The target is a DUF4279 domain-containing protein from Bacteroidota. Its site spans helices, strands and loops, mixing hydrophobic patches with polar and charged groups.

Target sequence: MTDTLIIQKAIEEIETKTFGVTEQLLDIHQVVYENDQPRVARVDTEKEDGSAIVYFPVKDEKFYLVIYLDTKPQVSVRSIGTENYNSVYLGVCSEMFSMQELTEMTKLKVTEGHCKGDKRGKNGSTYWKYSKVCFEPNPEPDEFEDKLKKLLDVLETDKEGIKQLVEKADACIQVAQVFHIGNTMIGGSFIDNESIKRMANLNLSIDFDLSVGGNLYK

The starting binder, a helical miniprotein of 64 residues: MPEKEIISLFFGNPAFLLKKAAKESEDPETVKKVLEAENKRSGRKNPQRTLREIDAFIEELKAA

In silico complex, binder last:
């Protein structure tokens, strides 16, 4: 089974709107098009129950329109919804150390950062008072729970480096979530006991920045 | 109402599901069974929270 059939079935639902939620969402939002077809940001086929998820970016929004499919006995659309945007990363700030010094405390690859003293803002009228490095190994569309676990998998490859960053700087797991305003957040964001233990072993706290976007349902 | 429509509306637009199910005189116990089965089947994150959310929705539907 290739992703081609799964994507084809998902796009068919976008076009035919056989589910009420599809019609309702597309009444208030537009998916991003690329080469005259809905753009697919990700196809997730790794679920244990054999289901698949196709993520469609929404124009001018951070959250996704998602189509859930069964793949057995054949590919069919099961349900439609929105998935919030999730960014889950380790953020490390210091007024004492440079970006390079923070980077050198660990073997992990820095995704982005800035130095104390760098220009801040559009016209450079202010300056950063601290250095920052970020480690975001899973930037693709994904559920919060999976992103947290993938982050912890990466951080645990250098437990000593992470503990040093926590000791010498302000290190914290940072979570940004952006929900569609009509999303009732059923099930919420869940941190299982194993993940709690893993964060505690690395001496990490977790910080959430939650917001909503998009248009109300009619 | 088809089961997949009940599932999709509950997770995507539960206010509309409430209005539609009440208008169509859907049996609240039938809706409950569909949603509980999906919660169990799908490996949904935090299934105990989702069960409470289903129960609250069903109480609201009974009152409608």
């Amino acid at each position: 089974m290739t992703d081609t059939l799964i994507i084809q079935k998902a796009i068919e639902e976008i076009e035919t709107k056989t589910f009420g939620v599809t019609e309702q969402l597309l009444d208030i939002h537009q998916v991003v098009y690329e080469n005259d077809q809905p753009r697919v940001a990700r196809v997730d086929t790794e679920k244990e129950d054999g289901s698949a998820i196709v993520y469609f970016p929404v124009k001018d929004e951070k959250f996704y329109l998602v189509i859930y499919l069964d793949t057995k006995p054949q590919v069919s659309v099961r349900s439609i919804g929105t998935e919030n945007y999730n960014s889950v990363y380790l953020g490390v700030c210091s007024e004492m150390f440079s970006m390079q010094e923070l980077t050198e405390m660990t073997k992990l690859k820095v995704t982005e950062g800035h130095c104390k003293g760098d220009k801040r803002g559009k016209n450079g009228s202010t300056y950063w008072k601290y250095s920052k490095v970020c480690f975001e190994p899973n930037p693709e569309p994904d559920e919060f729970e999976d992103k947290l676990k993938k982050l912890l998998d990466v951080l645990e490859t250098d437990k000593e480096g992470i503990k040093q960053l926590v000791e010498k700087a302000d290190a914290c797991i940072q979570v940004a979530q952006v929900f569609h305003i009509g999303n009732t957040m059923i099930g919420g964001s869940f941190i299982d006991n194993e993940s709690i233990k893993r964060m505690a072993n690395l001496n990490l706290s977790i910080d959430f920045d939650l917001s909503v976007g998009g248009n109300l349902y009619k | 109402m088809p089961e997949k429509e009940i599932i999709s509306l509950f997770f995507g637009n539960p206010a509309f599901l409430l209005k539609k199910a009440a208008k169509e005189s859907e049996d609240p116990e039938t809706v409950k069974k569909v949603l509980e089965a999906e919660n169990k089947r799908s490996g949904r994150k935090n299934p105990q929270r989702t069960l409470r959310e289903i129960d609250a929705f069903i109480e609201e539907l009974k009152a409608a």

All structures and effects here come from comparing computed models, and none is measured. Every swap is made in the binder and judged against the working design, the best so far.

What happens with L9→P and E53→P? L9 rests on target V21, while E53 touches target I186 and hydrogen-bonds to the G187 backbone.

Prediction: The pair is computed to be unfavorable, with no reliable binding pose. Both sites are helical, and proline probably disrupts them.

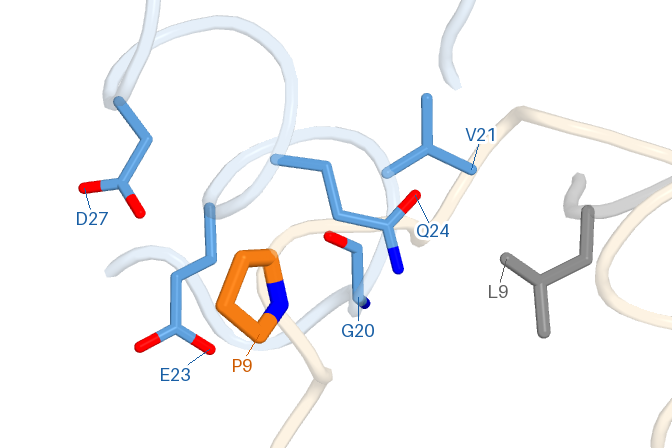
L9→P overlaid on the earlier pose near target V21 and Q24, with the old side chain gray, the new one orange and target residues blue. These views use one predicted model apiece and draw its polar contacts as dashes; some don't hold up in repeat predictions, and the text doesn't count them.

How about K45→N with R49→H? K45 forms a salt bridge with target E145, and R49 lies against target G187.

Prediction: The modelled interaction gets weaker, and the pose becomes uncertain. Both swaps give up reach and positive charge, but their effects cannot be separated.

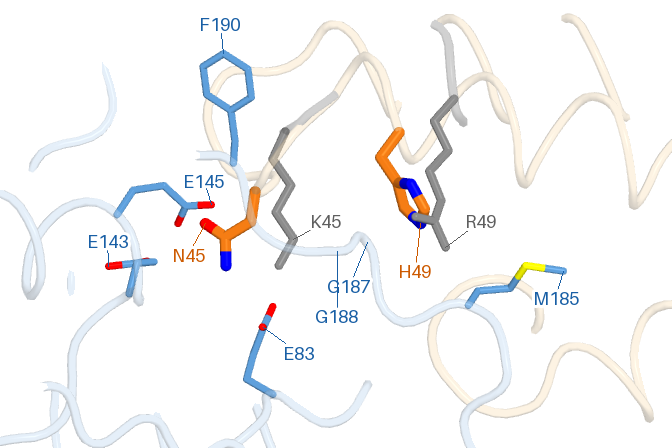
K45→N and R49→H near target E145 and G187.

What does R41→M do? R41 forms salt bridges with target D49 and D70, while lying against the like-charged target R78.

Prediction: This swap is expected to reduce affinity, and no dependable pose emerges. Methionine cannot pair with the aspartates, which likely outweighs any relief from repulsion.

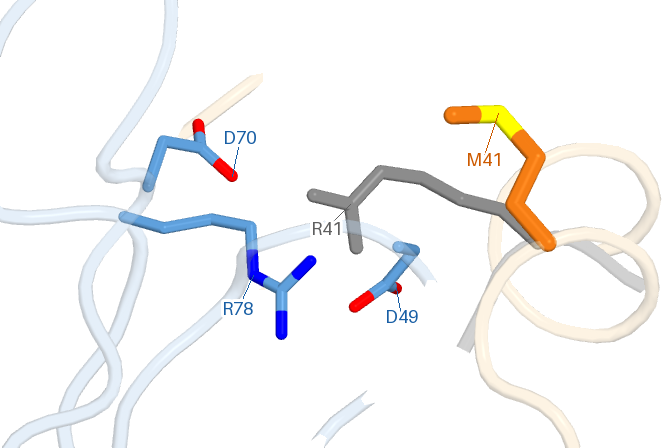
R41→M with target D49, D70 and R78.

What follows from F16→D, where the phenylalanine in the second helix leans on target Q24?

Prediction: The calculation disfavors it and cannot place the binder with confidence. A small charged group is presumably a poor substitute for the ring's packing surface.

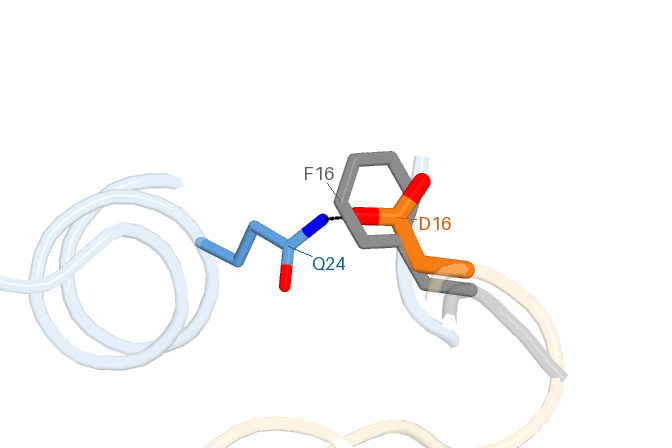
F16→D beside target Q24.

Where do K4→L and K45→R lead? K4 lies against target F19, and K45 pairs with target E145.

Prediction: The predicted loss is large, with no trustworthy pose. Leucine could suit an aromatic neighbor and arginine keeps the charge, so the contacts offer no clear explanation.

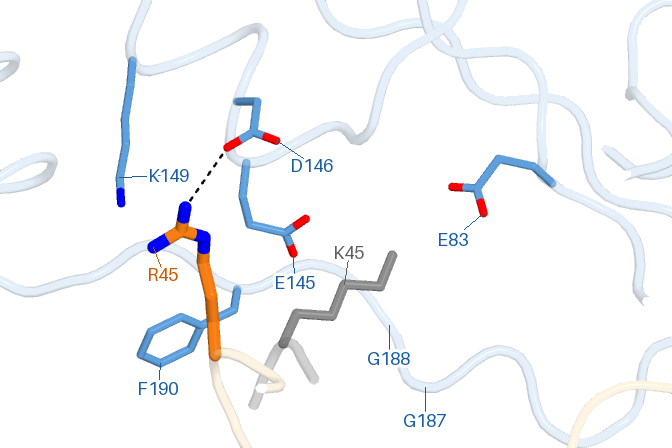
K45→R near target E145, D146 and F190.

What about R41→Q, a polar replacement for the arginine that bridges target D49 and D70?

Prediction: The modelled interaction weakens, leaving the pose unresolved. Glutamine and methionine are both neutral, which suggests that this position needs positive charge.

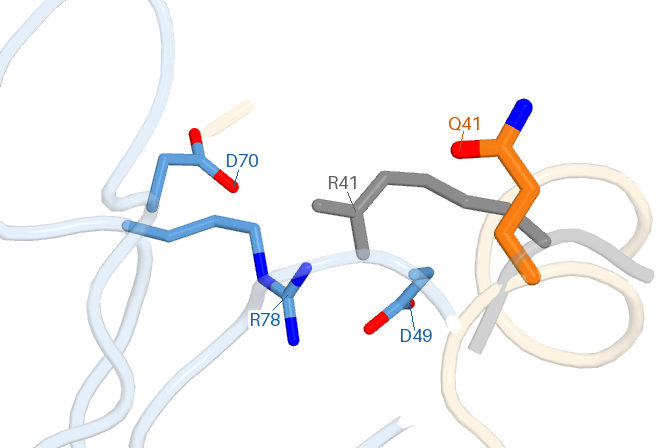
R41→Q with target D49, D70 and R78.

What comes of G12→E? This glycine in the first helix hydrogen-bonds through its backbone to target Y217.

Prediction: The swap is expected to enhance affinity, and it enters the working design. E12 fits against target V21 and G81 and hydrogen-bonds to T82, H180, N183 and Y217. It seems to fill a polar pocket that glycine leaves empty. Elsewhere, binder E5 and R49 gain hydrogen bonds to the backbone of target G20 and G187, respectively.

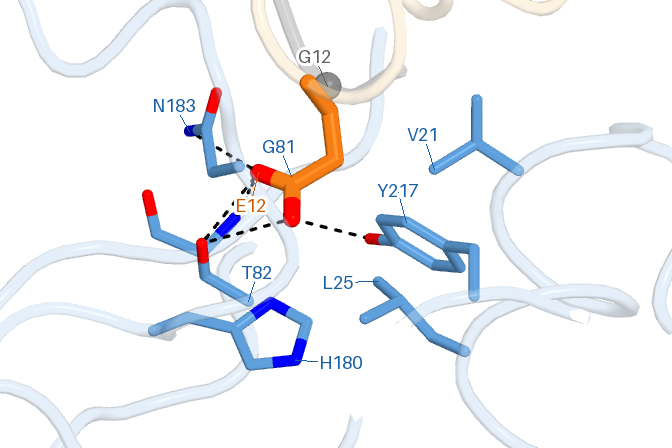
G12→E among target T82, H180, N183 and Y217.

How do S8→A and K45→H fare? S8 now touches target V21 and S79 and hydrogen-bonds to the I80 backbone, while K45 still pairs with target E145.

Prediction: Together they bring a predicted gain, and both are kept. A8 retains the contact with target V21, and H45 rests on target E145 and hydrogen-bonds to E143. Alanine may steady the helix and histidine may fit the acidic patch, but neither can be credited alone.

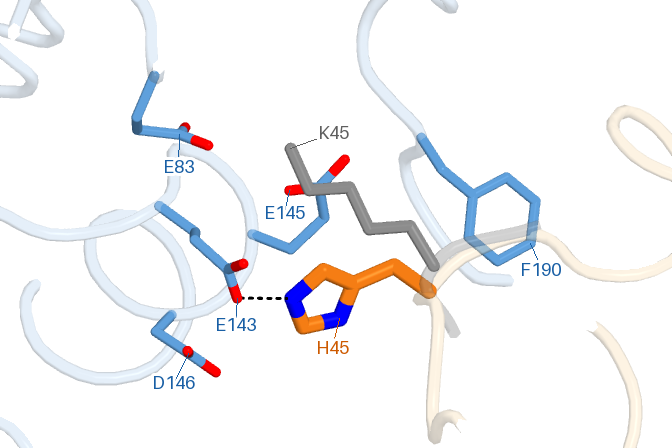
K45→H near target E143 and E145.

What if E38→Q accompanies R41→Y? Here E38 only grazes target R78, while R41 lies against it and forms a salt bridge with target D70.

Prediction: The pair is strongly disfavored by the calculation, with no convincing pose. Losing the charge at binder position 41 again is a plausible cause, though E38→Q may contribute.

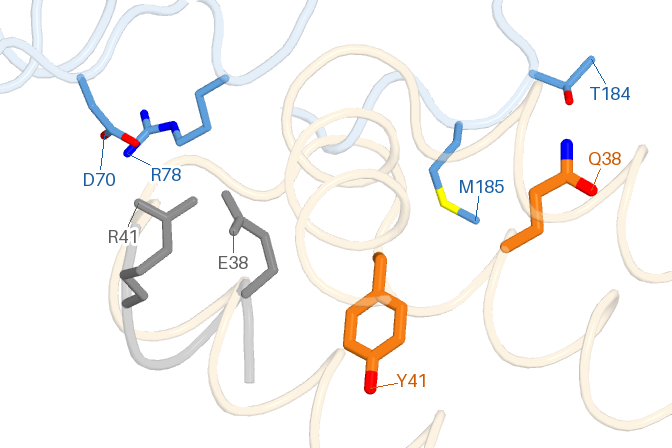
E38→Q and R41→Y overlaid on the earlier pose near target D70 and R78.

What is the effect of E53→M, where the glutamate in the fourth helix now rests against target M185?

Prediction: It is computed to be favorable and is carried forward. M53 touches the same methionine, so the benefit likely comes from giving a hydrophobic neighbor a nonpolar partner.

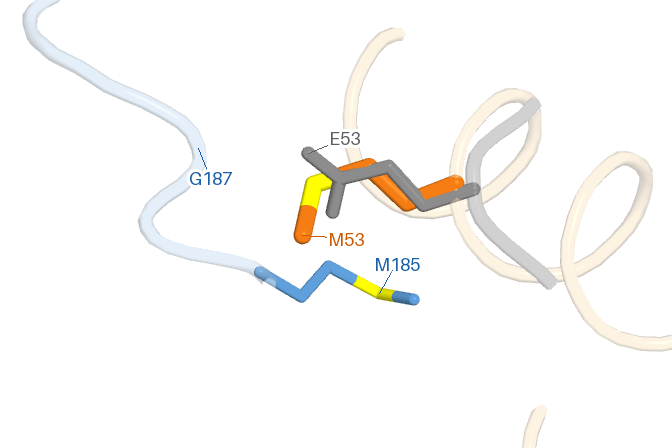
E53→M beside target M185 and G187.

What does T30→E do in the third helix, where the threonine has no consistent contact with the target?

Prediction: Computed binding is essentially unchanged, and the working design keeps T30. The glutamate finds no steady partner either, which probably explains the indifference.

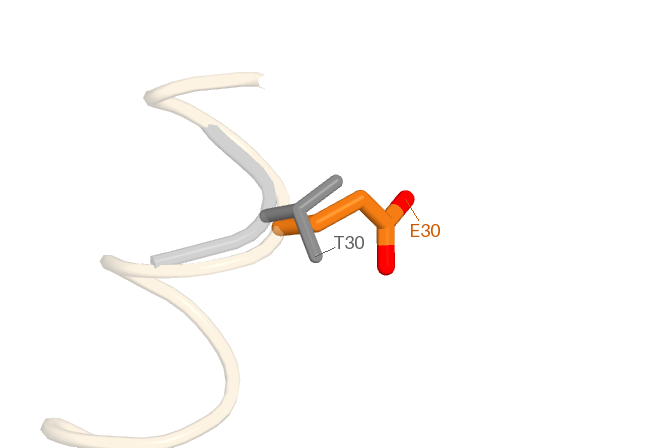
T30→E, with no target residue close enough to draw.

How do N13→D and R49→Y play out? N13 hydrogen-bonds to target Q24 and touches Y217. R49 lies along target G187 and G188, hydrogen-bonding to the G188 backbone.

Prediction: The modelled interaction gets much weaker. D13 keeps the asparagine's contacts, but Y49 touches only target G187. Binder F11 also loses a backbone hydrogen bond to target N183, although binder E12 gains one to target T184. Arginine's lost hold on the loop may be responsible, as may the new charge at binder position 13.

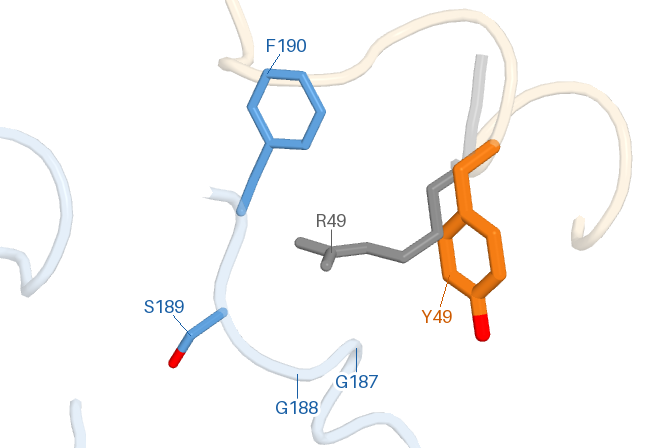
R49→Y along target G187, G188 and S189.

What about A8→I with R49→T? A8 sits against target F19 and V21, and R49 follows the target's G187 and G188.

Prediction: A large loss is predicted, and the binder has no reliable placement. Isoleucine may crowd its site, and threonine may be too short to reach the loop.

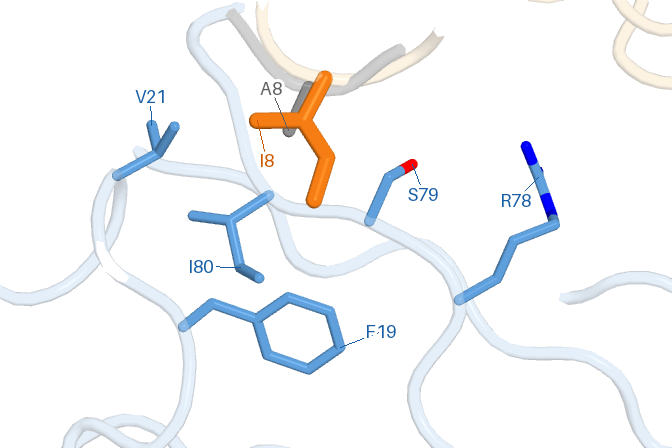
A8→I near target F19, V21 and S79.

What happens with E12→D and E38→R? E12 hydrogen-bonds to target T82, H180 and Y217, and E38 now forms a salt bridge with target R78.

Prediction: The combination is computed to be highly unfavorable, with an uncertain pose. Aspartate may fall short of the pocket's partners, while arginine would face a like charge. Either could account for the result.

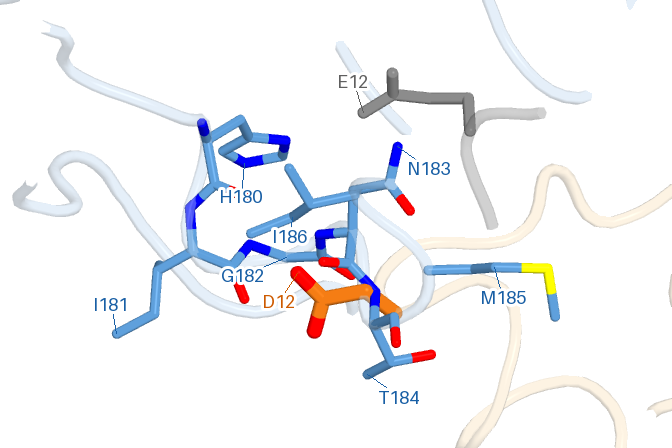
E12→D overlaid on the earlier pose near target H180 and N183.

Where do L9→F and E26→L take us? L9 touches target V21, while E26 lies in a loop without steady target contact.

Prediction: The modelled interaction gets stronger, and both swaps join the working design. F9 spreads across target G20, V21 and Q24, and binder E5 now rests on target F19. L26 makes no lasting contact, so the broader ring is the likelier cause, though it is not tested alone.

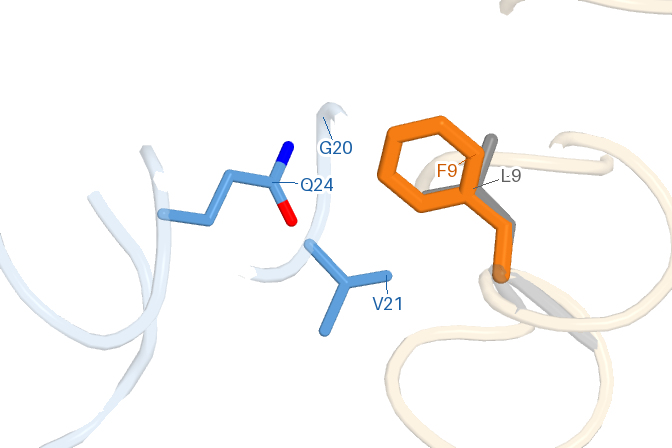
L9→F against target G20, V21 and Q24.

And what of A8→R, at the alanine tucked against target F19 and V21?

Prediction: The swap is expected to reduce affinity sharply, and no credible pose remains. As with isoleucine, the likely problem is too little room.

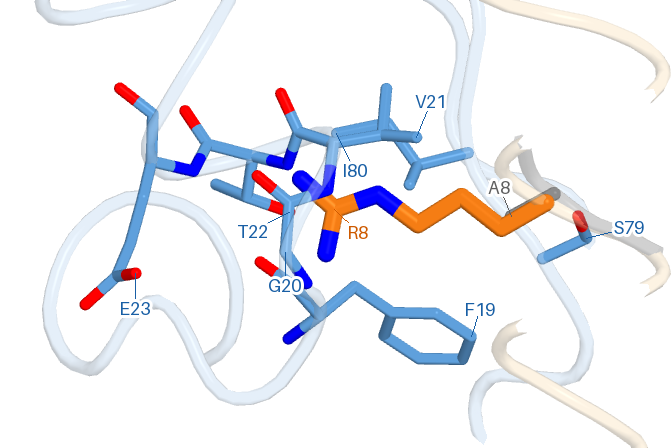
A8→R overlaid on the earlier pose near target F19, V21 and I80.

The best design overall carries S8→A, L9→F, G12→E, E26→L, K45→H and E53→M. Its interface is modelled with confidence, and it is predicted to bind far better than the start.

Final sequence: MPEKEIIAFFFENPAFLLKKAAKESLDPETVKKVLEAENKRSGRHNPQRTLRMIDAFIEELKAA

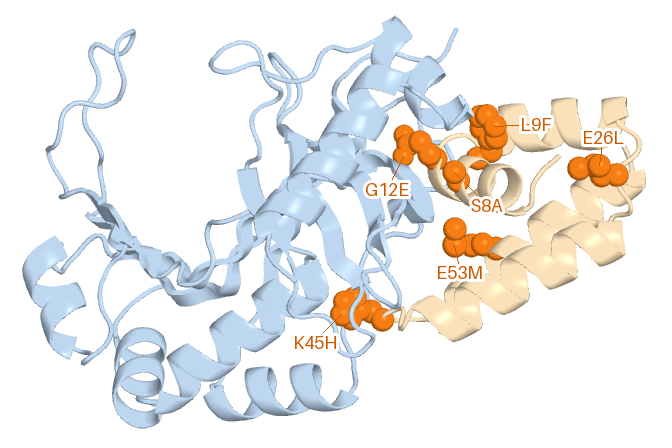
The final complex, with the target pale blue, the binder pale orange and side chains that differ from the start as orange spheres.

So what does this target want? The predictions favor a glutamate at binder position 12, reaching the polar pocket of target T82, H180, N183 and Y217. Beside it, they favor a small residue at 8 against target F19 and V21, and phenylalanine at 9 and 16 near target Q24. Elsewhere, they favor binder R41 facing target D70 and methionine at 53 against target M185. With less certainty, since these change only in pairs, they favor binder E38 opposite target R78, histidine at 45 by target E143 and E145, and arginine at 49 along the backbone of target G187 to S189.

The calculations argue against bulk at binder position 8, aspartate at 16 and neutral replacements at 41. Paired swaps also caution against helical prolines, shortening binder E12 and giving up binder R49.